# Sequence changes in a nanobody against a histidine kinase helical surface

## The starting design and how it sits

The target is a histidine kinase from Pseudomonadota, possibly a single domain of the protein. The binder is a nanobody of 122 residues, and both chains are numbered sequentially.

Target sequence: MTPATREALDQLARELHDRAGQDLTAAILDLEFFRGQVIHEEDLSQLLAALRRTLEQVREATQTLRQLAK

Starting nanobody sequence: EVQLQASGGGLVQAGGSLRLSCAASGSFSRILAGAWYRQSPGKERELVAKSTLKYAYEADSVKGRFTISNDAAKNTVDLQMNSLKPEDTAVYYCNAAVYLFDSDDKDEPDVWGQGTQVTVSS

Co-folded model of the target and the binder:
């Protein structure tokens, strides 16, 4: 792996974590803010679970990119 | 790792104002949601206000007098307290969900600050 390729992979991992991870976390916190209001709790719980799974997938992709850059 | 620092408490006369501030420590962090609680002696801790980056709620007992806000530039969650009453006397605690940049994907979803005393004299 070239130094340029390593740097590009590391930058992609950072951008994925900093932007997608933050936005998903903020959306989860927005949904938690409204828990018990206009949305059925079971539907809210299912949406939150789906968002948390997606966030974990982003985190795993970030780790894979960082590992490839080593 | 991440700590919250609460400040802005003190002694004030009834009818006065105070602004509490809750700041996240550590480089490359951001508060995404926060809350202020208070506890008077002999009573249970109660929620005063909570916010995300988009939404805010103030408890009925303080609505119209207290305002919570997120200040992204300072990385703080602030509580503006106006028209203070002796009944508002308490230790105020902040709580926040903090996102960490440049780290191993760990977020701190439930960080607490030390309390700050607010005393309102009649």

The structures and binding outcomes here are all computed estimates, and only experiments could confirm them.

The modelled site is mostly helical. One stretch of the target runs from A13 to F34 and another from R59 to R66. It offers greasy patches (L29, F33, F34), polar residues (H17, Q22, T25, Q63) and charges of both signs (R14, D18, D30, R59, R66).

All three binder loops take part. In CDR1, L32 packs against target Q22, T25 and L29, while R30 hydrogen-bonds to Q22. In CDR2, Y55 lies against D30, F33 and F34, T52 packs nearby and hydrogen-bonds to D30, and K50 and Y57 rest on F33. In CDR3, Y99 hydrogen-bonds to H17 and to the backbones of H17 and Q22, F101 packs on D18 and Q22, D102 forms a salt bridge with R14, and D105 contacts R59 and Q63.

Each step below applies its swaps to the baseline, the best design so far.

## Step 1: L32->P, K54->R and Y57->F

With these three swaps the design is inferior by the score, and the baseline stands. In the baseline, L32 packs on target Q22, T25 and L29, Y57 packs on F33, and K54 only grazes D30. The variant settles into no reliable binding pose, so its new contacts cannot be read. Proline offers less greasy surface than leucine, which may matter at position 32, but the three swaps are not separated.

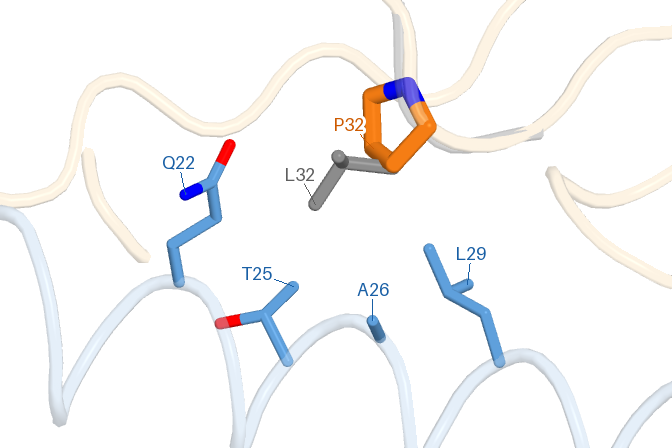
L32->P with target residues Q22, T25, A26 and L29; the old side chain is gray, the new one orange and the target blue. Dashes in these pictures mark polar contacts in a single prediction; only those that persist from model to model count as bonds in the text.

## Step 2: S103->D and D104->P

This pair leaves the score about level, so neither swap is carried forward. S103 gives up a hydrogen bond from its backbone to target R66, and D103 comes only marginally near H17. Next to it, P104 packs on T62 and R66, where D104 made only slight contact with Q63 and R66. The gain and the loss may roughly cancel.

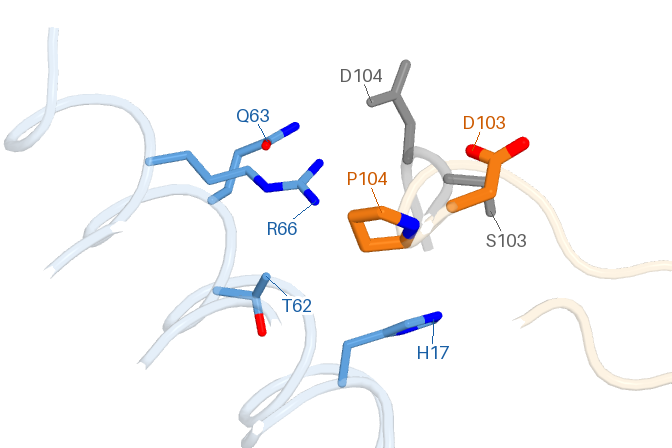
S103->D and D104->P, with target residues H17, T62, Q63 and R66.

## Step 3: A56->S, D104->P and K106->D

The trio scores much the same as the baseline, which is kept. S56 remains at the edge of target F33, just as A56 was, and position 106 has no steady target contact before or after. Here P104 only brushes H17 and does not pack on T62 and R66. With so little contact changed, a level result is unsurprising.

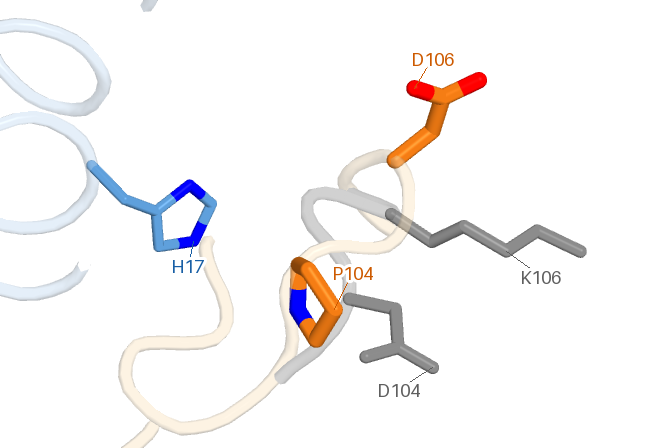
D104->P and K106->D, with target residue H17.

## Step 4: R30->G, F101->Y and D107->I

This combination is predicted to bind more weakly, and the baseline is unchanged. R30 packs on and hydrogen-bonds to target Q22, F101 packs on D18 and Q22, and D107 lies at the margin of T25 and R59. No dependable pose emerges for the variant. Glycine has no side chain with which to replace arginine's contacts, a possible but unisolated cause.

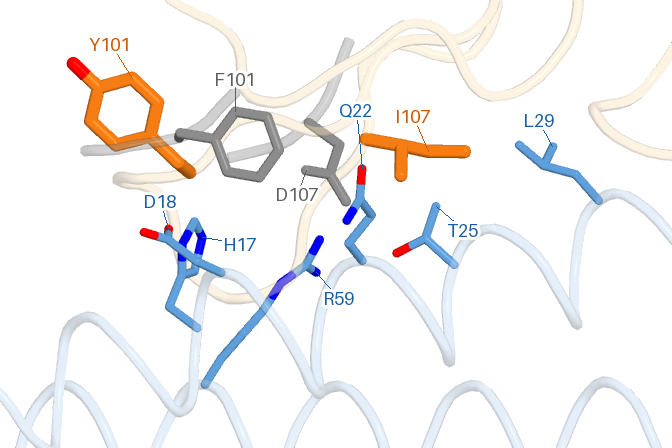
F101->Y and D107->I, with target residues H17, D18, Q22, T25, L29 and R59.

## Step 5: Y57->F, F101->Y and D105->E

Taken together, these swaps make no real difference to the score, and the baseline remains. F57 still packs on target F33, suggesting that the ring matters more there than the hydroxyl. Y101 keeps its packing on D18, hydrogen-bonds to Q22, and gains a backbone hydrogen bond to H17. Against that, E105 loses the contacts D105 made with R59 and Q63, and R30 loses its hydrogen bond to Q22.

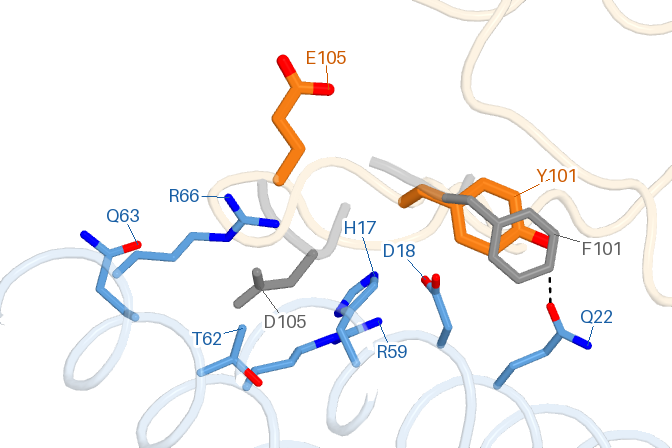
F101->Y and D105->E, with target residues H17, D18, Q22, R59, T62, Q63 and R66.

## Step 6: Y55->Q, D102->L and D107->S

The resulting design is inferior by the score and is not adopted. Y55 covers target D30, F33 and F34 in the baseline. D102 pairs with R14, although it also sits close to the like-charged D18. The variant has no trustworthy pose. Glutamine lacks the aromatic ring that suits a phenylalanine-rich patch, and this may contribute, but the loss of charge at 102 and 107 is tested at the same time.

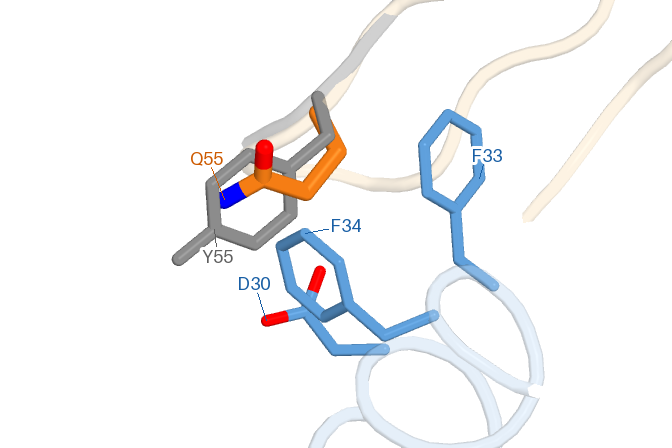
Y55->Q, with target residues D30, F33 and F34.

## Step 7: L32->A, A33->P and F101->H

By the score this variant is far inferior, so the baseline holds. L32 packs on target Q22, T25 and L29, A33 touches L29, and F101 packs on D18 and Q22. The model finds no convincing arrangement for the replacements. Alanine is much smaller than leucine and would fill less of the greasy contact, though the other two swaps could be equally to blame.

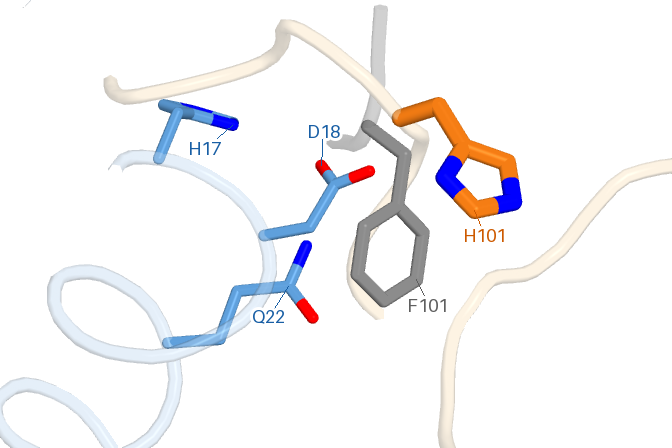
F101->H, with target residues H17, D18 and Q22.

## Step 8: Y55->T, F101->Y and D105->Q

This set is predicted to bind far more weakly, and none of it is kept. The baseline's Y55 packs on target D30, F33 and F34, and D105 holds R59 and Q63. Again the pose is unreliable. Since F101->Y is tolerated in step 5, suspicion falls more on the other two swaps. Threonine is small and has no ring to set against F33 and F34.

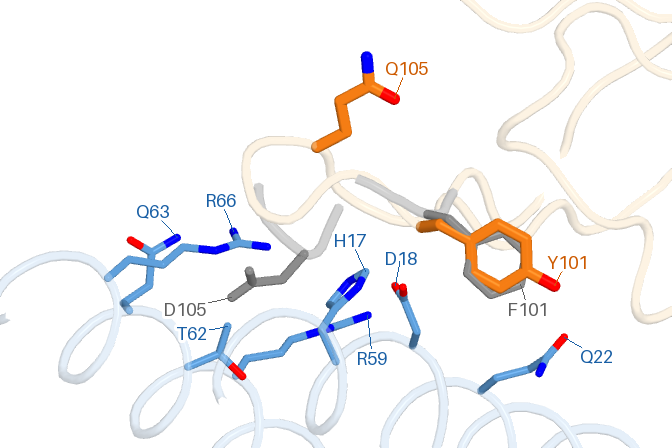
F101->Y and D105->Q, with target residues H17, D18, Q22, R59, T62, Q63 and R66.

## Step 9: L32->H, Y55->L and D104->N

The score drops sharply with these swaps, leaving the baseline in place. Two packing residues change at once: L32, set against target Q22, T25 and L29, and Y55, set against D30, F33 and F34. D104 has only slight contact with Q63 and R66. No pose can be relied on. Histidine is more polar than leucine, and leucine lacks tyrosine's ring, so either could weaken the packing.

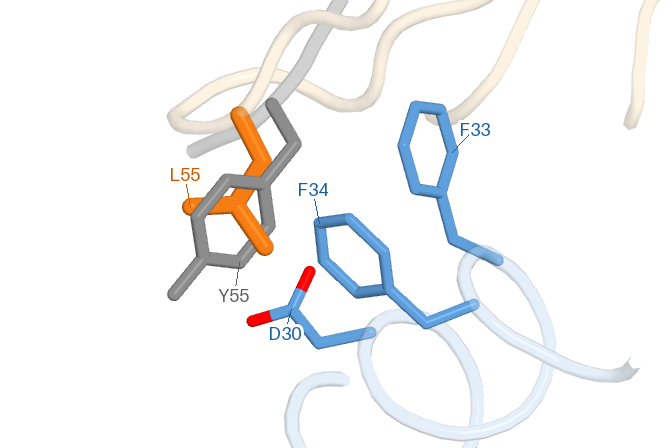
Y55->L, with target residues D30, F33 and F34.

## Step 10: G34->A and S103->D

The two swaps leave the score essentially where it was, and the baseline is retained. Position 34 has no steady target contact with either residue. D103 has none either, so the backbone hydrogen bond from S103 to target R66 disappears. That bond therefore appears to add little to the predicted binding.

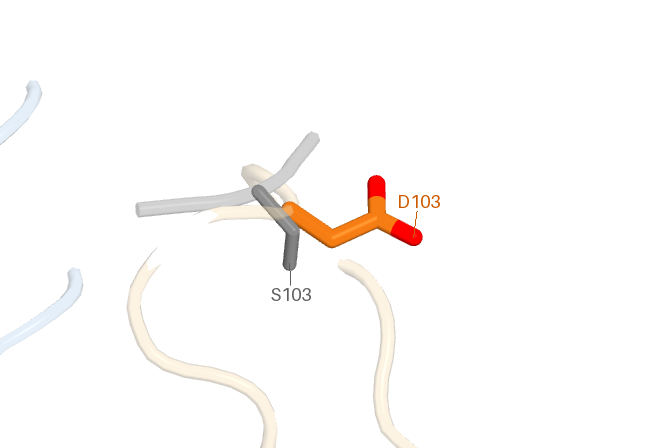
S103->D, where no target residue is close enough to be drawn.

## Step 11: S51->F, T52->E and L100->T

This variant is far inferior by the score, and the baseline is kept. T52 packs on target L29, D30 and F33 and hydrogen-bonds to D30, while S51 and L100 have only peripheral contacts with F33 and H17. The variant gives no dependable pose. Glutamate would place a negative charge near the negative D30, a likely source of repulsion, although the swaps are not tested apart.

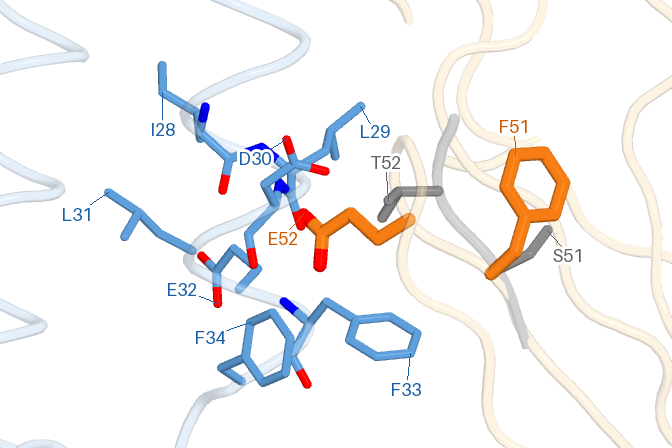
S51->F and T52->E, with target residues I28, L29, D30, L31, E32, F33 and F34.

## Step 12: Y57->K, F101->L and D104->P

With this trio the design is superior by the score, and all three swaps enter the baseline. K57 still packs on target F33. L101 keeps its packing on D18 but gives up Q22, and R30 loses its hydrogen bond to Q22. P104 now packs on H17, T62 and R66, a broader contact than D104 had. That added packing may help, but D104->P brought no gain in steps 2 and 3, so the credit belongs to the set.

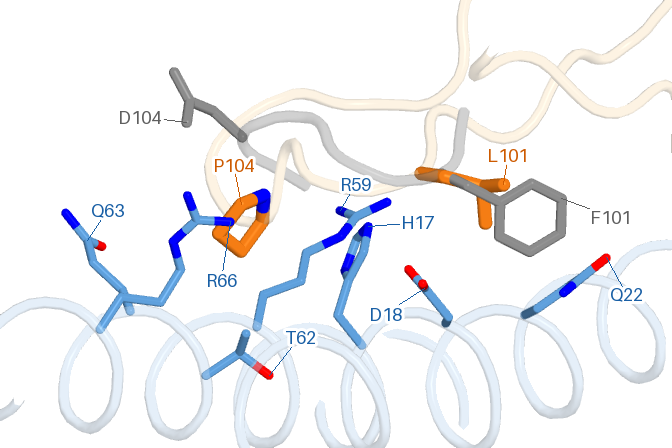
F101->L and D104->P, with target residues H17, D18, Q22, R59, T62, Q63 and R66.

## Step 13: L32->R, Y99->N and P104->I

Against the new baseline, this design is predicted to bind more weakly, and it is set aside. The whole pose shifts. R32 hydrogen-bonds to target Q22 and packs on T25 but loses L29. N99 keeps a hydrogen bond to the backbone of H17 and packs only on G21, and I104 has no steady contact. L100 gains contacts with T25 and I28, while the salt bridge between E108 and R59 is lost. Asparagine is smaller than tyrosine and has no ring, which may explain part of the lost packing.

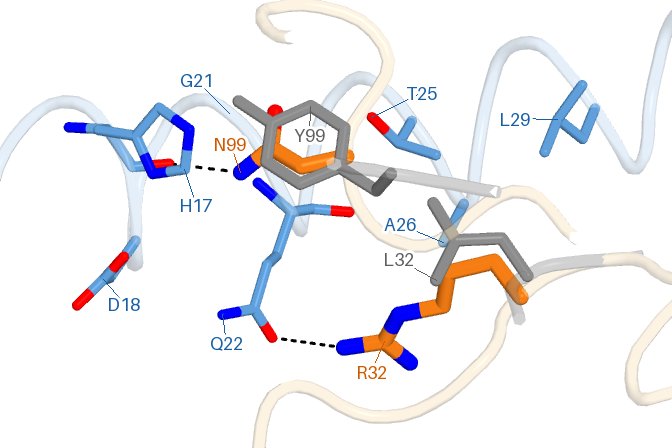
L32->R and Y99->N, with target residues H17, D18, G21, Q22, T25, A26 and L29.

## Step 14: F28->N and S103->D

This pair is superior by the score, and both swaps join the baseline. Position 28 has no steady target contact before or after, so the contacts do not show what N28 contributes. D103 gains a backbone hydrogen bond to target H17, where S103 had only a marginal touch. This bond may help. The same S103->D swap, made in the starting background in steps 2 and 10, formed no such bond and brought no gain.

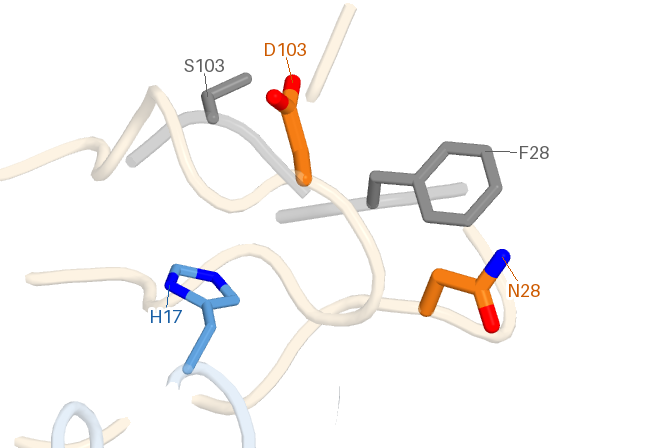
F28->N and S103->D, with target residue H17.

## Step 15: A56->S, L100->I and K106->D

These changes are neutral by the score, and the baseline does not move. S56 stays at the fringe of target F33. I100 keeps the backbone hydrogen bond to H17 that L100 made, as might be expected when one greasy side chain replaces another of similar size. Position 106 trades a faint touch on H17 for an equally faint one on R59.

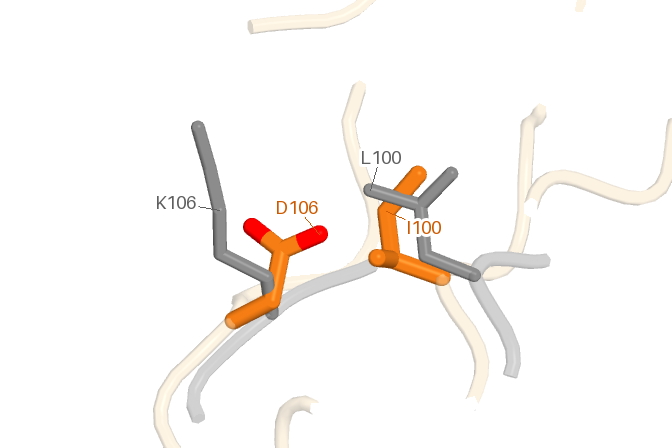
L100->I and K106->D, where no target residue is close enough to be drawn.

## Step 16: R30->K, Y55->P and P104->A

The outcome is a far inferior score, and the baseline is retained. Y55 packs on target D30, F33 and F34, P104 packs on H17, T62 and R66, and R30 only skims Q22. The variant has no reliable pose. Proline cannot supply tyrosine's aromatic surface, a plausible contributor, while alanine at 104 also offers less to pack with.

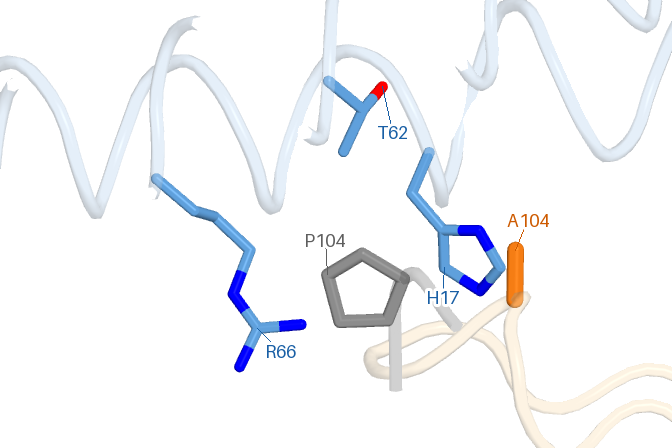
P104->A, with target residues H17, T62 and R66.

## Step 17: A56->S, D103->E and P109->V

This design is predicted to bind more tightly, and its three swaps are carried forward. The swapped positions themselves barely change: S56 stays near target F33, E103 keeps the backbone hydrogen bond to H17, and position 109 has no steady contact. Nearby, P104 gains a backbone hydrogen bond to Q63 but loses T62, D107 packs on R59, and E108 packs on T25. These indirect gains may account for the result, but no single swap can be credited.

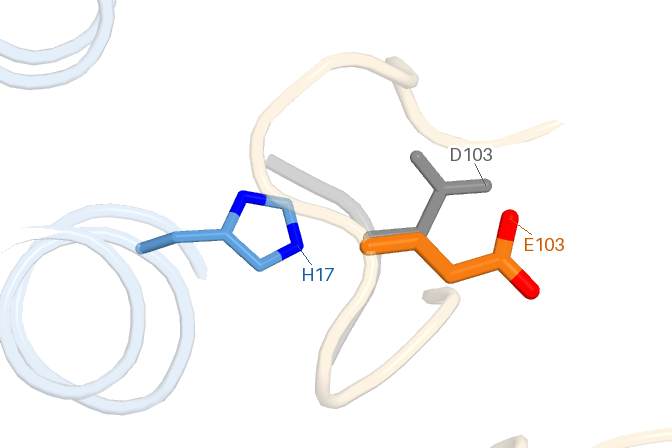
D103->E, with target residue H17.

## Step 18: Y55->R and P104->G

The pair is inferior by the score, and the baseline stays as it was. R55 still packs on target D30, F33 and F34 and even adds a salt bridge with D30. G104 keeps only a backbone hydrogen bond to R66, losing the packing on R14, H17 and R66. Contacts made by K50, K54 and D105 also disappear. Glycine has no side chain to pack with, so the loss at 104 may outweigh the new salt bridge.

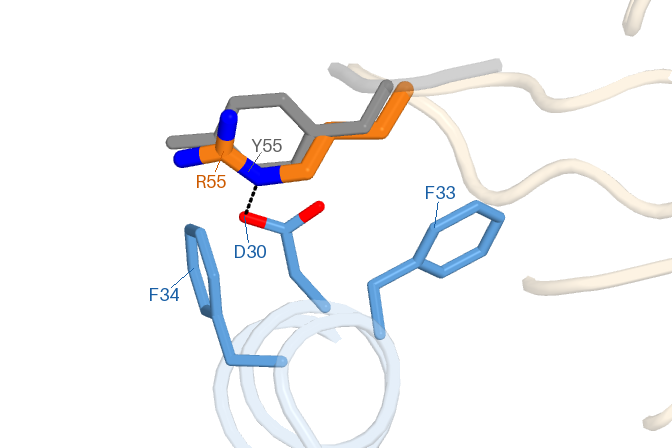
Y55->R, with target residues D30, F33 and F34.

## The best design overall

The best design is the one from step 17, which scores far better than the start. It carries F28->N, A56->S, Y57->K, F101->L, S103->E, D104->P and P109->V.

Final nanobody sequence: EVQLQASGGGLVQAGGSLRLSCAASGSNSRILAGAWYRQSPGKERELVAKSTLKYSKEADSVKGRFTISNDAAKNTVDLQMNSLKPEDTAVYYCNAAVYLLDEPDKDEVDVWGQGTQVTVSS

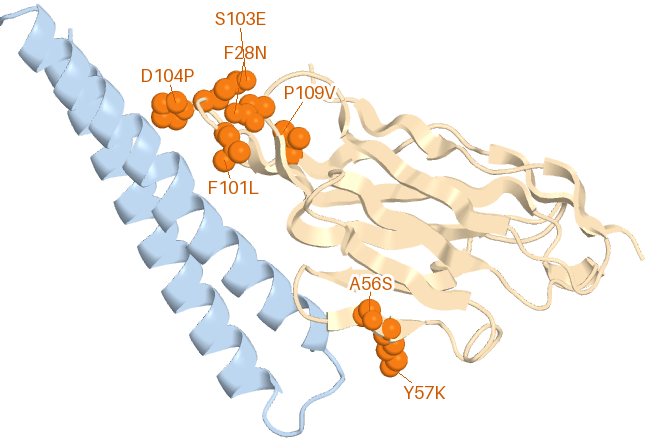
The whole final complex, with the target in pale blue, the binder in pale orange and the side chains that differ from the start as orange spheres.

## What this target wants from a binder

The predictions favor an aromatic side chain at binder position 55, against target D30, F33 and F34. Every set that replaces Y55 scores worse, even when arginine keeps the packing, though other swaps always came along. They also favor a greasy residue of leucine's size at 32, facing Q22, T25 and L29: proline, alanine, histidine and arginine all appear only in losing sets.

Y99 and T52 look worth keeping. Y99 combines packing with hydrogen bonds around H17 and Q22, and T52 suits D30 without adding negative charge. Each was changed only once, in company, so the evidence is thinner.

In CDR3, proline at 104 is favored in the improved backgrounds, where isoleucine, alanine and glycine all appear in losing sets. Acidic residues at 103 fit alongside it, with a backbone hydrogen bond to H17. In the final model, D105, D107 and E108 form salt bridges with R59 or R66, which suits a basic patch, although D105->E was tolerated in the starting design.

Other positions are more forgiving. Position 57 accepts phenylalanine or lysine against F33, position 101 accepts tyrosine or leucine near D18, and serine at 56 costs nothing visible.

What to avoid, on these predictions, is losing the ring at 55, shrinking or polarizing position 32, and placing negative charge beside D30. A new salt bridge is no guarantee of a better score if packing is lost elsewhere.